Reshaping a minibinder against a putative restriction endonuclease domain

The surface this binder covers is built from neighbouring strands, several loops and the beginning of a helix, and it mixes charged side chains with nonpolar ones. It belongs to a bacterial protein containing a putative restriction endonuclease domain. All structures and binding effects described here are computed, and none has been measured.

Target sequence: MAVQALPQKITYEEWLQMPETNQPCEIIDGEIKMSPAPNLLHQFLVGEISALLREIVHKDRGVVLTSPVDVIVSRSPFKTRQPDIMVVLFRESGWQNLQAVLEAPSGEVVPDLVVEVLSPSERRQSVEEKIEDYRRIGVREFWLVSPEAETVEVLRLGEAGIERIGLYGRGDIVRSELLPECQIDTNRLFA

Starting binder, 88 residues: MFDRVRGMSEDELEAVLRELFDKYGGNYSILEGEESDDEEEYNAEVAALFDKADESDRQLLLAAMWAFSRFNPVAFNLSQFLFRYAKQ

This is the structural model for those sequences.
Amino acid sequence: MAVQALPQKITYEEWLQMPETNQPCEIIDGEIKMSPAPNLLHQFLVGEISALLREIVHKDRGVVLTSPVDVIVSRSPFKTRQPDIMVVLFRESGWQNLQAVLEAPSGEVVPDLVVEVLSPSERRQSVEEKIEDYRRIGVREFWLVSPEAETVEVLRLGEAGIERIGLYGRGDIVRSELLPECQIDTNRLFA
Amino acid sequence: MFDRVRGMSEDELEAVLRELFDKYGGNYSILEGEESDDEEEYNAEVAALFDKADESDRQLLLAAMWAFSRFNPVAFNLSQFLFRYAKQ
């Protein structure tokens, strides 16, 4: 029997049975929310940033994953996000190695760092909801990349709230508390 | 550019923007509203402000508007527009 038409409110259990798709989509308040394909500048920046992060985050210390990748941010009401880039750092009390991450159930891995590249149509409320969703599940650092402003904004996410710890434009070097080795040259990134 | 605004509080950023709008005859009330149906009119008003400003104040406007966007959804939209406009 083919999979039934989607119910009004999708649960975690129903979501696990859904066919795999390569189209960007998130579950918001139990409803599927589809996104248009990102423009080429967005995809170029995701590629460049992920490559730079992979030079810092070696496979014995963590993993860098790019969209589409699901992160569960709430189970009731069911909500998922698909970050542009996520970084998981291995720890004895968490995800211990690459194999453990790759074998985790869908959506169960919580990243330490999320990077989002703004699309031209994105509204502030939507961005703020994403950041708060990530903060609530324990993401520690968030980067907001603006192609228009040519900036990287670095936020610390904690139980006390959200704190900007860096705002980097052309001429600056991006730094990260989570990744002390990070030295991303914004002039090269936005060239 | 961002060195000038990088530690400012919400109140300090608002004060900077109010001073820039006052100096160049802009209508600050566009930042007191909600995300509006009149986005094109708001863009035109801030573009006019940008065109009147000297180079130093243009850089301050760009930096302060973007930094203020953490606190203000209209500033978020206007900043994205202003960066595109400034590249012409």
């Amino acid at each position: 029997m083919a999979v039934q038409a989607l119910p009004q409110k999708i649960t975690y259990e129903e979501w696990l049975q859904m066919p795999e798709t390569n189209q960007p989509c998130e579950i918001i308040d139990g409803e599927i929310k589809m996104s248009p394909a990102p423009n080429l500048l967005h995809q170029f920046l995701v590629g460049e940033i992920s490559a730079l992060l992979r030079e810092i985050v070696h496979k014995d210390r963590g993993v860098v994953l790019t969209s589409p990748v699901d992160v569960i941010v709430s189970r009731s009401p069911f909500k998922t996000r698909q970050p542009d880039i996520m970084v998981v750092l291995f720890r004895e009390s968490g995800w211990q190695n690459l194999q453990a991450v790759l074998e985790a159930p869908s959506g169960e891995v919580v990243p330490d760092l999320v990077v989002e590249v703004l699309s031209p149509s994105e509204r502030r409320q939507s961005v703020e909801e994403k950041i708060e969703d990530y903060r609530r599940i324990g993401v520690r650092e968030f980067w907001l990349v603006s192609p228009e402003a040519e900036t990287v904004e670095v936020l610390r996410l904690g139980e006390a709230g959200i704190e900007r710890i860096g705002l980097y434009g052309r001429g600056d070097i991006v730094r990260s508390e989570l990744l002390p080795e990070c030295q991303i040259d914004t002039n090269r990134l936005f060239a | 550019m961002f060195d000038r605004v990088r530690g400012m509080s919400e109140d300090e950023l608002e004060a900077v923007l109010r001073e820039l709008f006052d100096k160049y005859g802009g209508n600050y009330s566009i930042l007191e509203g909600e995300e509006s149906d009149d986005e094109e009119e708001y863009n035109a008003e801030v573009a006019a402000l940008f065109d009147k400003a000297d180079e130093s104040d243009r850089q301050l406007l760009l930096a302060a508007m973007w930094a203020f966007s953490r606190f203000n959804p209209v500033a978020f939209n206007l900043s994205q527009f202003l960066f595109r406009y400034a590249k012409q």

Below, residues numbered above 100 are the target's, and all others are the binder's. At the start, the binder's N-terminal loop lies near Leu167 and Asp172. In its fourth helix, Trp66 rests on Ser146, Ala149 and Thr151, while in the fifth, Phe76 rests on Leu118, Arg123 and Arg124. Each round mutates the parent sequence, meaning the best design so far, and is compared with it.

What happens in round 1, with R70Y and F83Y? Computed binding goes down. Arg70, in the fourth helix, forms salt bridges with Glu128 and Glu153. Tyrosine gives these up to pack on Arg164 and hydrogen-bond to the Ile162 backbone, and neighbouring Ser69 loses its backbone bond to Arg124. In the fifth helix, Tyr83 touches Glu148 and Ala149 as phenylalanine does. The lost polar contacts may be the cost, though either mutation could contribute.

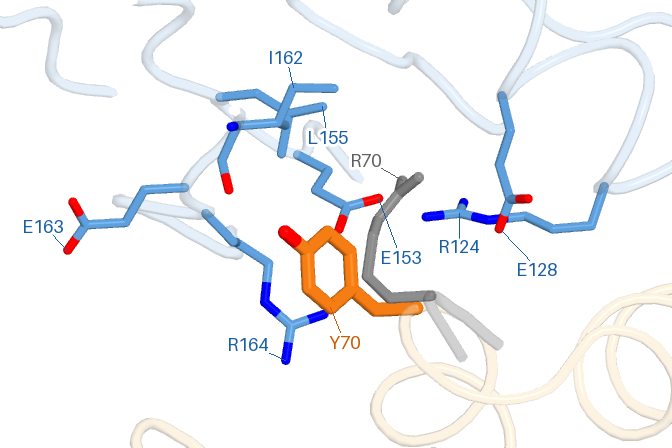
R70Y near Arg124, Glu128, Glu153, Ile162 and Arg164, with the old side chain gray, the new one orange and target residues blue. In every panel, a dashed line is a polar contact in that particular model; the description keeps to bonds found in a majority of the models.

How do R6L and P73K fare in round 2? The variant is predicted to bind far more weakly, and has no reliable bound structure. Leucine cannot reproduce Arg6's salt bridge with Asp172 or its hydrogen bond to the Leu167 backbone. Lysine brings positive charge to where Pro73, early in the fifth helix, rests on Arg124, so repulsion is also plausible.

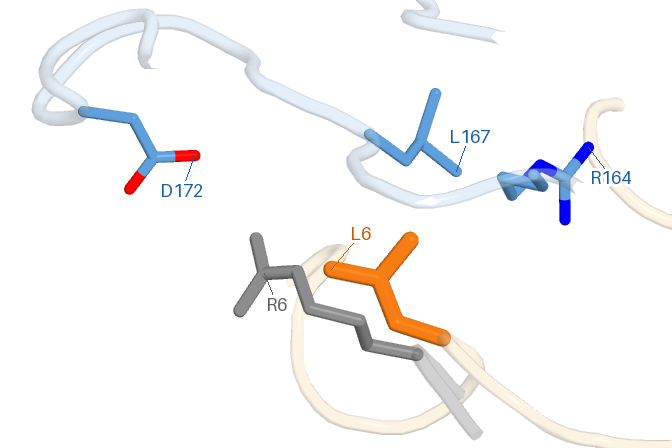
R6L laid onto the parent's pose, beside Arg164, Leu167 and Asp172.

Round 3 introduces A67W and N77W; what follows? Predicted affinity falls steeply, leaving the binder's placement uncertain. In the parent, Ala67 makes a backbone hydrogen bond with Arg164 and Asn77 grazes Arg123. Tryptophan may be too bulky at one or both helical sites.

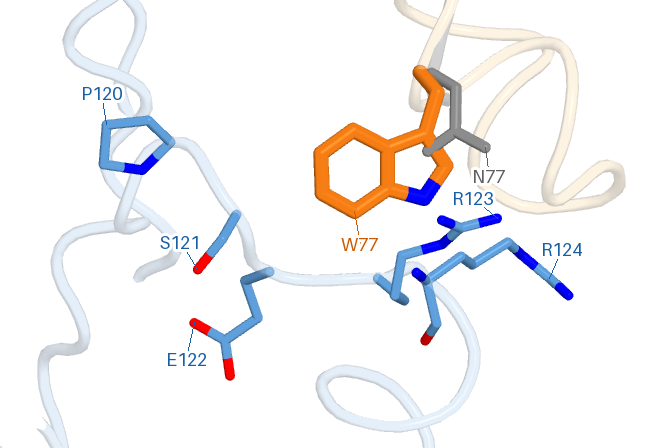
N77W laid onto the parent's pose, near the stretch from Pro120 to Arg124.

What is the effect of F2N with P73F in round 4? The pair is predicted to be severely damaging, and no dependable complex emerges. Small, polar asparagine probably cannot cover Thr151, Leu167 and Gly169 as Phe2 does. Phenylalanine at 73 also puts a large ring where compact proline meets Arg124.

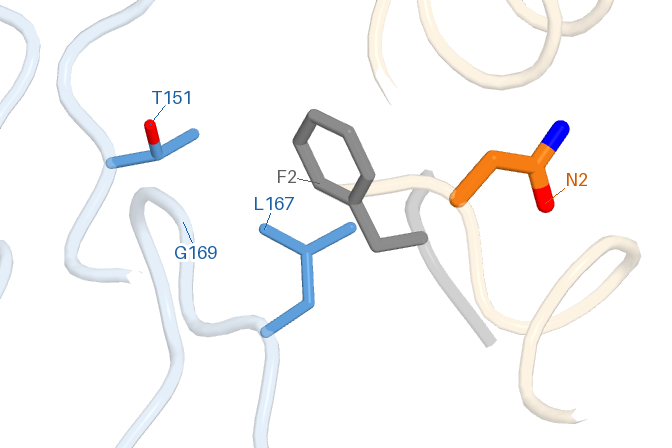
F2N laid onto the parent's pose, facing Thr151, Leu167 and Gly169.

Where do E35K and A67P lead in round 5? The binder is predicted to bind more weakly. Loop residue Glu35 only brushes Arg123 and Arg124, and lysine makes no lasting contact. Pro67 loses alanine's backbone bond to Arg164, and Arg70's bridge to Glu153 disappears too, perhaps because proline distorts their helix.

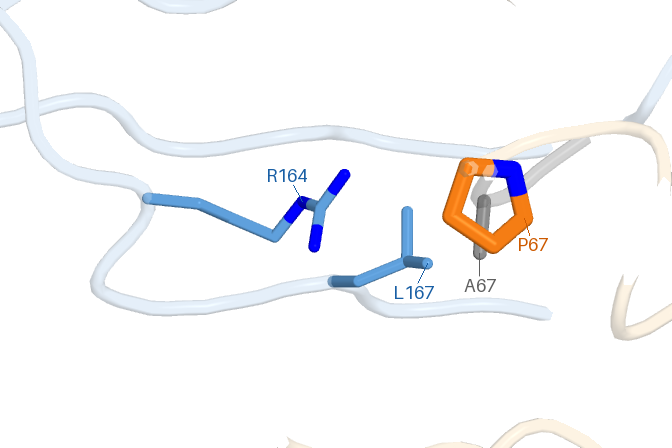
A67P next to Arg164 and Leu167.

In round 6, what do F71L and R84M do? Computed binding drops sharply, with no trustworthy pose. Phe71 hardly reaches Arg124, while Arg84 packs on Glu148. Methionine removes a positive charge beside that acid, and Phe71 might support the binder's own fold, but the contacts alone do not explain so large a loss.

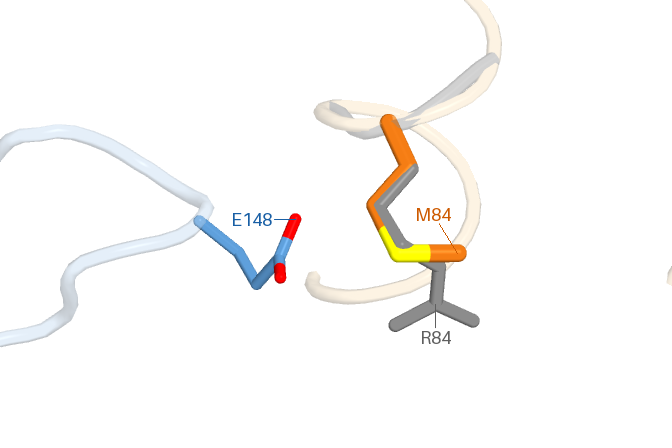
R84M laid onto the parent's pose, beside Glu148.

How does the binder respond to N72R and P73Q in round 7? Predicted affinity falls. Loop position 72 skims Arg124 with either side chain. Gln73 trades proline's packing on Arg124 for packing on Arg123 and a bond to the Arg124 backbone. Gln80 gains contacts with Ser146 and Glu148, but Arg6 loses both Leu167 and Asp172, suggesting an unfavorable shift of the whole binder.

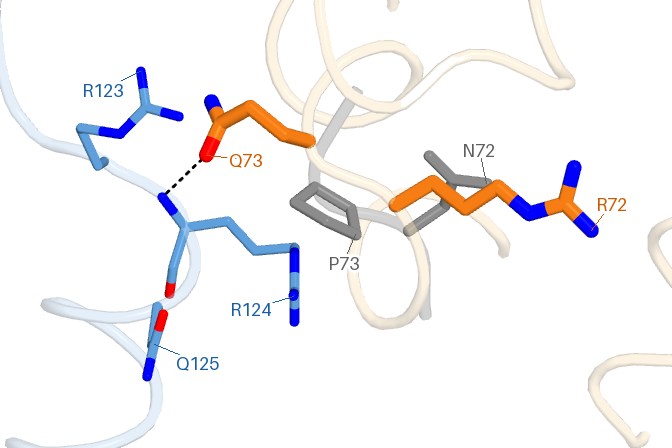
P73Q and N72R beside Arg123, Arg124 and Gln125.

What comes of F71E and Q80D in round 8? Much weaker binding is predicted, and the complex cannot be modelled with confidence. Gln80, in the fifth helix, lightly touches Leu118, Ser146 and Glu148, so aspartate there may be repelled by Glu148. Glutamate at 71 meanwhile puts a charge in place of a hydrophobic ring.

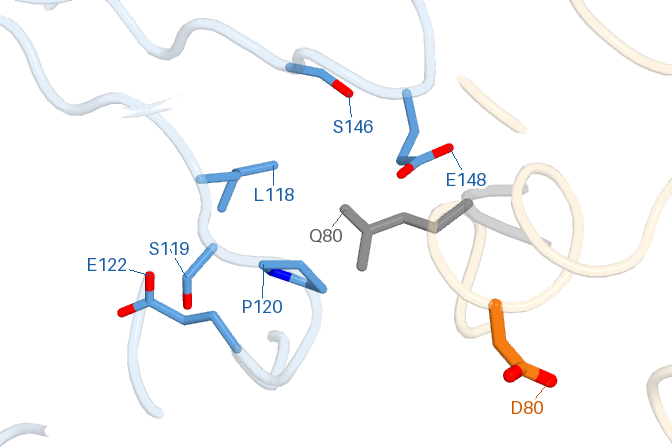
Q80D laid onto the parent's pose, near Leu118, Glu122, Ser146 and Glu148.

Round 9 pairs Q80Y with F83L; what is the result? Computed binding goes far down, again without a credible pose. A rigid tyrosine may fit poorly in the space around Gln80, and leucine lacks the flat face that Phe83 lays on Glu148 and Ala149.

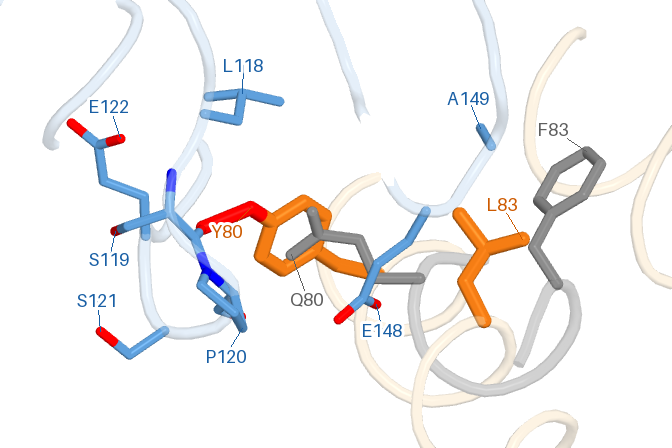
Q80Y and F83L with Leu118 to Glu122, Glu148 and Ala149.

What about R70F and Q80R in round 10? Predicted affinity rises, and this variant becomes the parent sequence. Phe70 gives up arginine's salt bridges but keeps the backbone bond to Arg124, packs on Leu155, Ile162 and Arg164, and removes a positive charge near Arg164. Arg80 reaches much further than glutamine, hydrogen-bonding to the backbones of Ser119, Pro120 and Glu122 and forming a salt bridge with Glu148. Lys87 loses its bond to the Glu148 backbone. Arginine's branched, charged tip seems well suited to this loop, though the two mutations' shares cannot be separated.

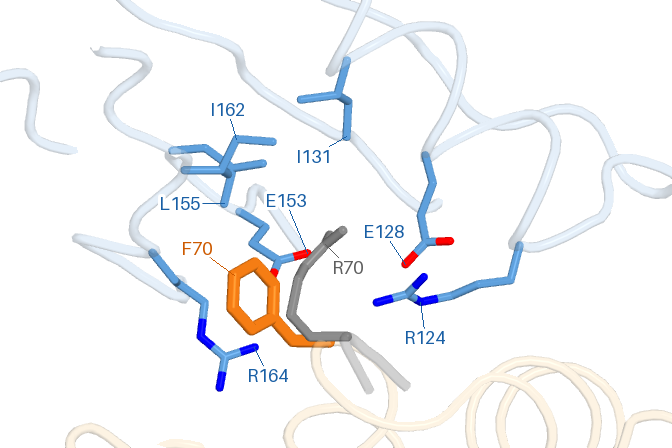
R70F among Arg124, Glu153, Leu155, Ile162 and Arg164.

What do F2L and K87P bring in round 11? They are predicted to be tolerated, with no clear gain, so the parent stays. Leu2 keeps Leu167 and picks up Tyr168 while leaving Thr151 and Gly169, which suggests that another hydrophobic residue can serve here. Lys87, near the binder's end, only grazes Pro147 and Glu148, so proline has little to disrupt.

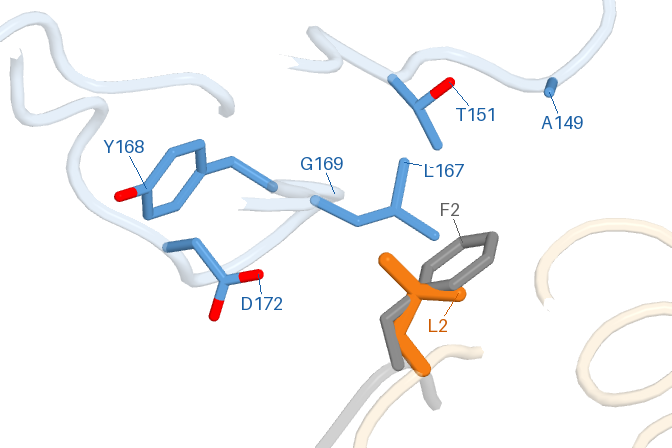
F2L near Thr151, Leu167, Tyr168 and Gly169.

How does round 12 turn out, with F2Y and R6K? The binder is predicted to bind more tightly, and both mutations pass into the parent sequence. Tyr2 still packs on Thr151 and Gly169 and adds a hydrogen bond to the Ala149 backbone. Lys6 keeps the Asp172 salt bridge but drops arginine's bond to Leu167. The tyrosine hydroxyl is a plausible source of the gain, although neither mutation is tried alone.

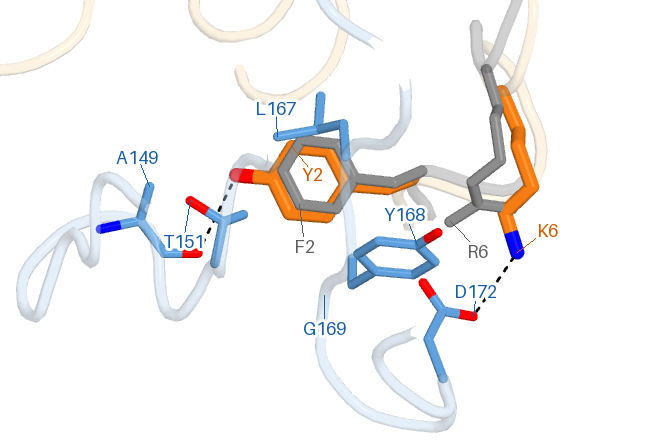
F2Y and R6K facing Ala149, Thr151, Leu167, Gly169 and Asp172.

What follows from D54T and K87R in round 13? Computed binding is essentially unchanged, and the parent is kept. Loop position 54 makes no persistent target contact either way, and Arg87 merely brushes Glu148 where lysine has no stable partner. Both appear peripheral.

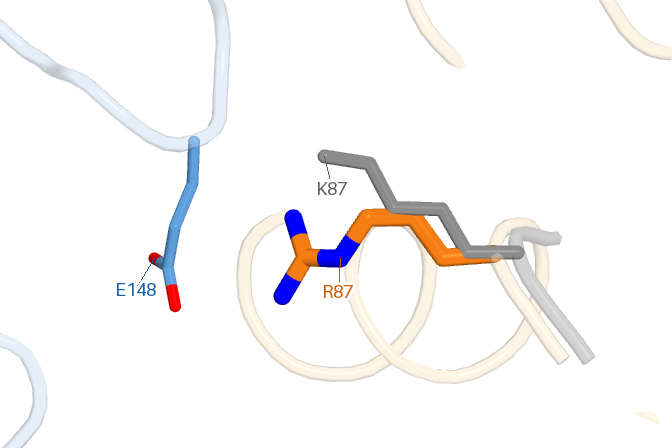
K87R near Glu148.

In round 14, what is the outcome of A67Y with F83L? Predicted affinity falls heavily, and no convincing pose remains. Tyrosine may crowd Ala67's approach to Arg164, while leucine again removes the ring lying on Glu148 and Ala149. Both resemble earlier changes, but neither is isolated.

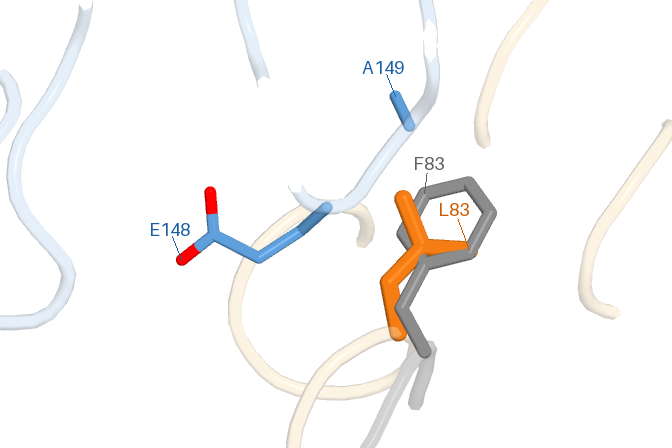
F83L beside Glu148 and Ala149.

How do N72A and P73D compare with the parent in round 15? They are predicted to be damaging. Position 72 stays clear of the target before and after. Asp73 keeps proline's packing on Arg124 and adds a salt bridge to it, but sits near negatively charged Glu128. That repulsion, or the loss of proline's rigidity, may outweigh the bridge.

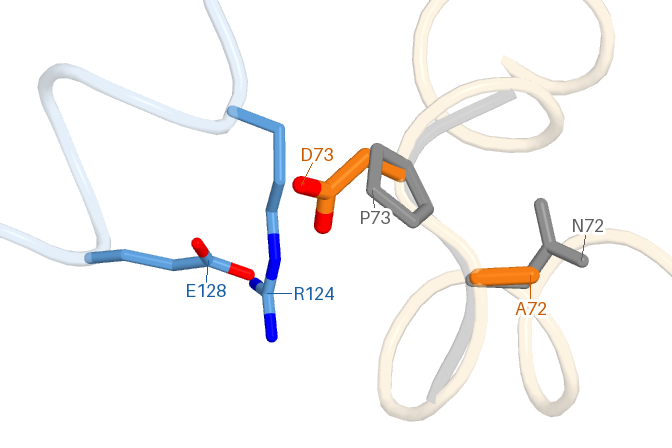
P73D and N72A near Arg124 and Glu128.

Round 16 combines F70D and P73D; where does that lead? Computed binding goes down. Asp70 forms a salt bridge with Arg164 but lies close to Glu153 and loses the ring's packing on Leu155 and Ile162. Asp73 pairs with Arg124 and bonds to Gln125, while Tyr2's bond to Ala149 and Lys6's bridge to Asp172 vanish. The new charge pairs apparently fail to repay these losses.

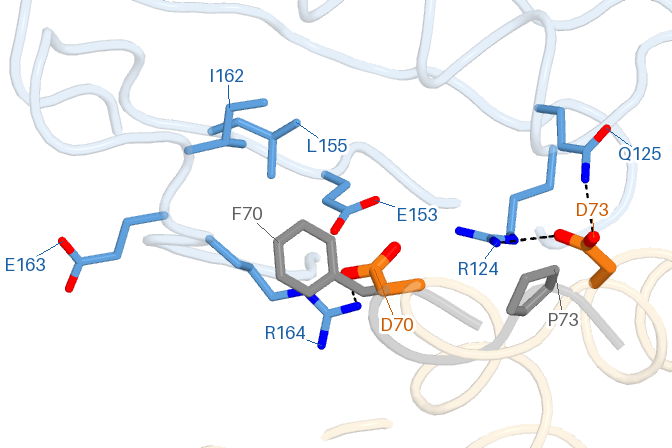
F70D and P73D among Arg124, Gln125, Glu153, Leu155, Ile162 and Arg164.

What do Y2P and R80K do in round 17? The variant is predicted to bind far more weakly, with its pose in doubt. Proline offers neither Tyr2's broad ring nor its hydroxyl. Lysine keeps Arg80's charge, but its single amino group is unlikely to reach Ser119, Pro120, Glu122 and Glu148 together.

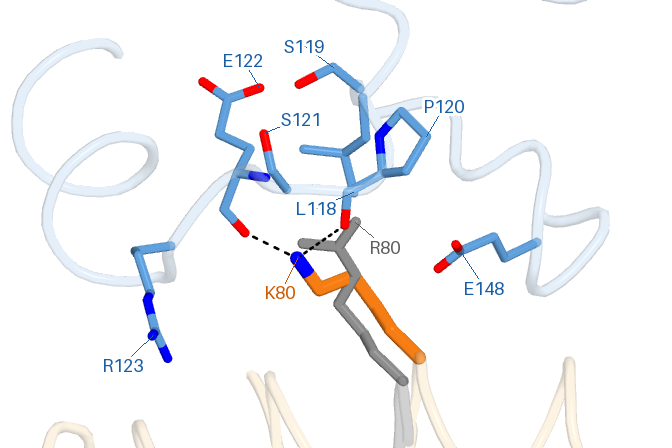
R80K beside Leu118 to Arg123 and Glu148.

And D3N with F83W, in round 18? Predicted affinity falls. Asn3 removes the like-charge pairing of Asp3 with Asp172, and Trp83 packs on Glu148 and Ala149 as Phe83 does. Tyr2, however, loses its bond to Ala149. The larger ring may disturb that shared site, though the cause is uncertain.

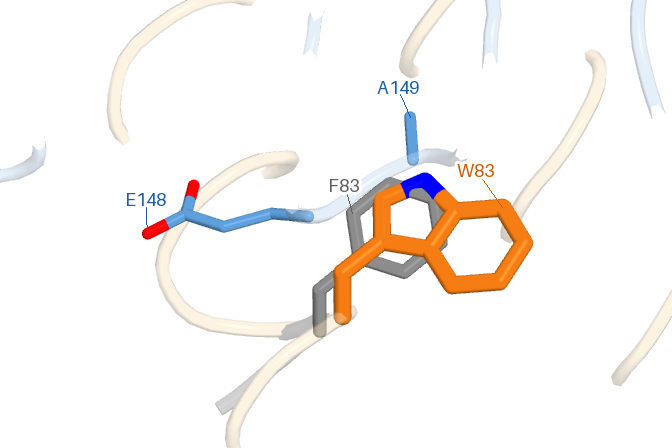
F83W against Glu148 and Ala149.

The best design overall is that of round 12, carrying F2Y, R6K, R70F and Q80R. It is predicted to bind far more tightly than the start, and its modelled interface is confident.

Final binder: MYDRVKGMSEDELEAVLRELFDKYGGNYSILEGEESDDEEEYNAEVAALFDKADESDRQLLLAAMWAFSFFNPVAFNLSRFLFRYAKQ

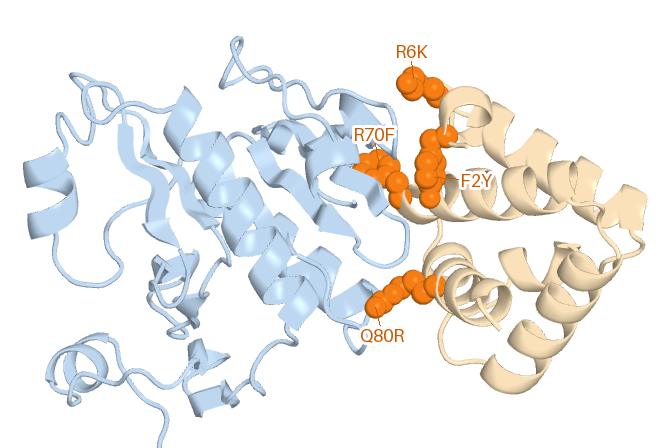
The final complex, with the target pale blue, the binder pale orange and side chains that differ from the start as orange spheres.

For this target, the predictions favor aromatic packing combined with well-placed positive charges. They favor tyrosine at 2 over Thr151 and Ala149, phenylalanine at 70 on Leu155 and Ile162, and phenylalanine at 83 on Glu148 and Ala149. Trp66 and Phe76 also carry the interface, although neither is varied. The preferred charges are arginine at 80, engaging the Ser119 to Glu122 backbone and Glu148, arginine at 84 beside that same acid, and lysine at 6 opposite Asp172.

Since mutations always come in pairs, the warnings are tentative. The predictions favor keeping small Ala67, compact Pro73 and hydrophobic Phe71, and avoiding acids at 70, 73 and 80, asparagine or proline at 2, and a change of ring at 83. Positions 54 and 87 appear to leave room for variation.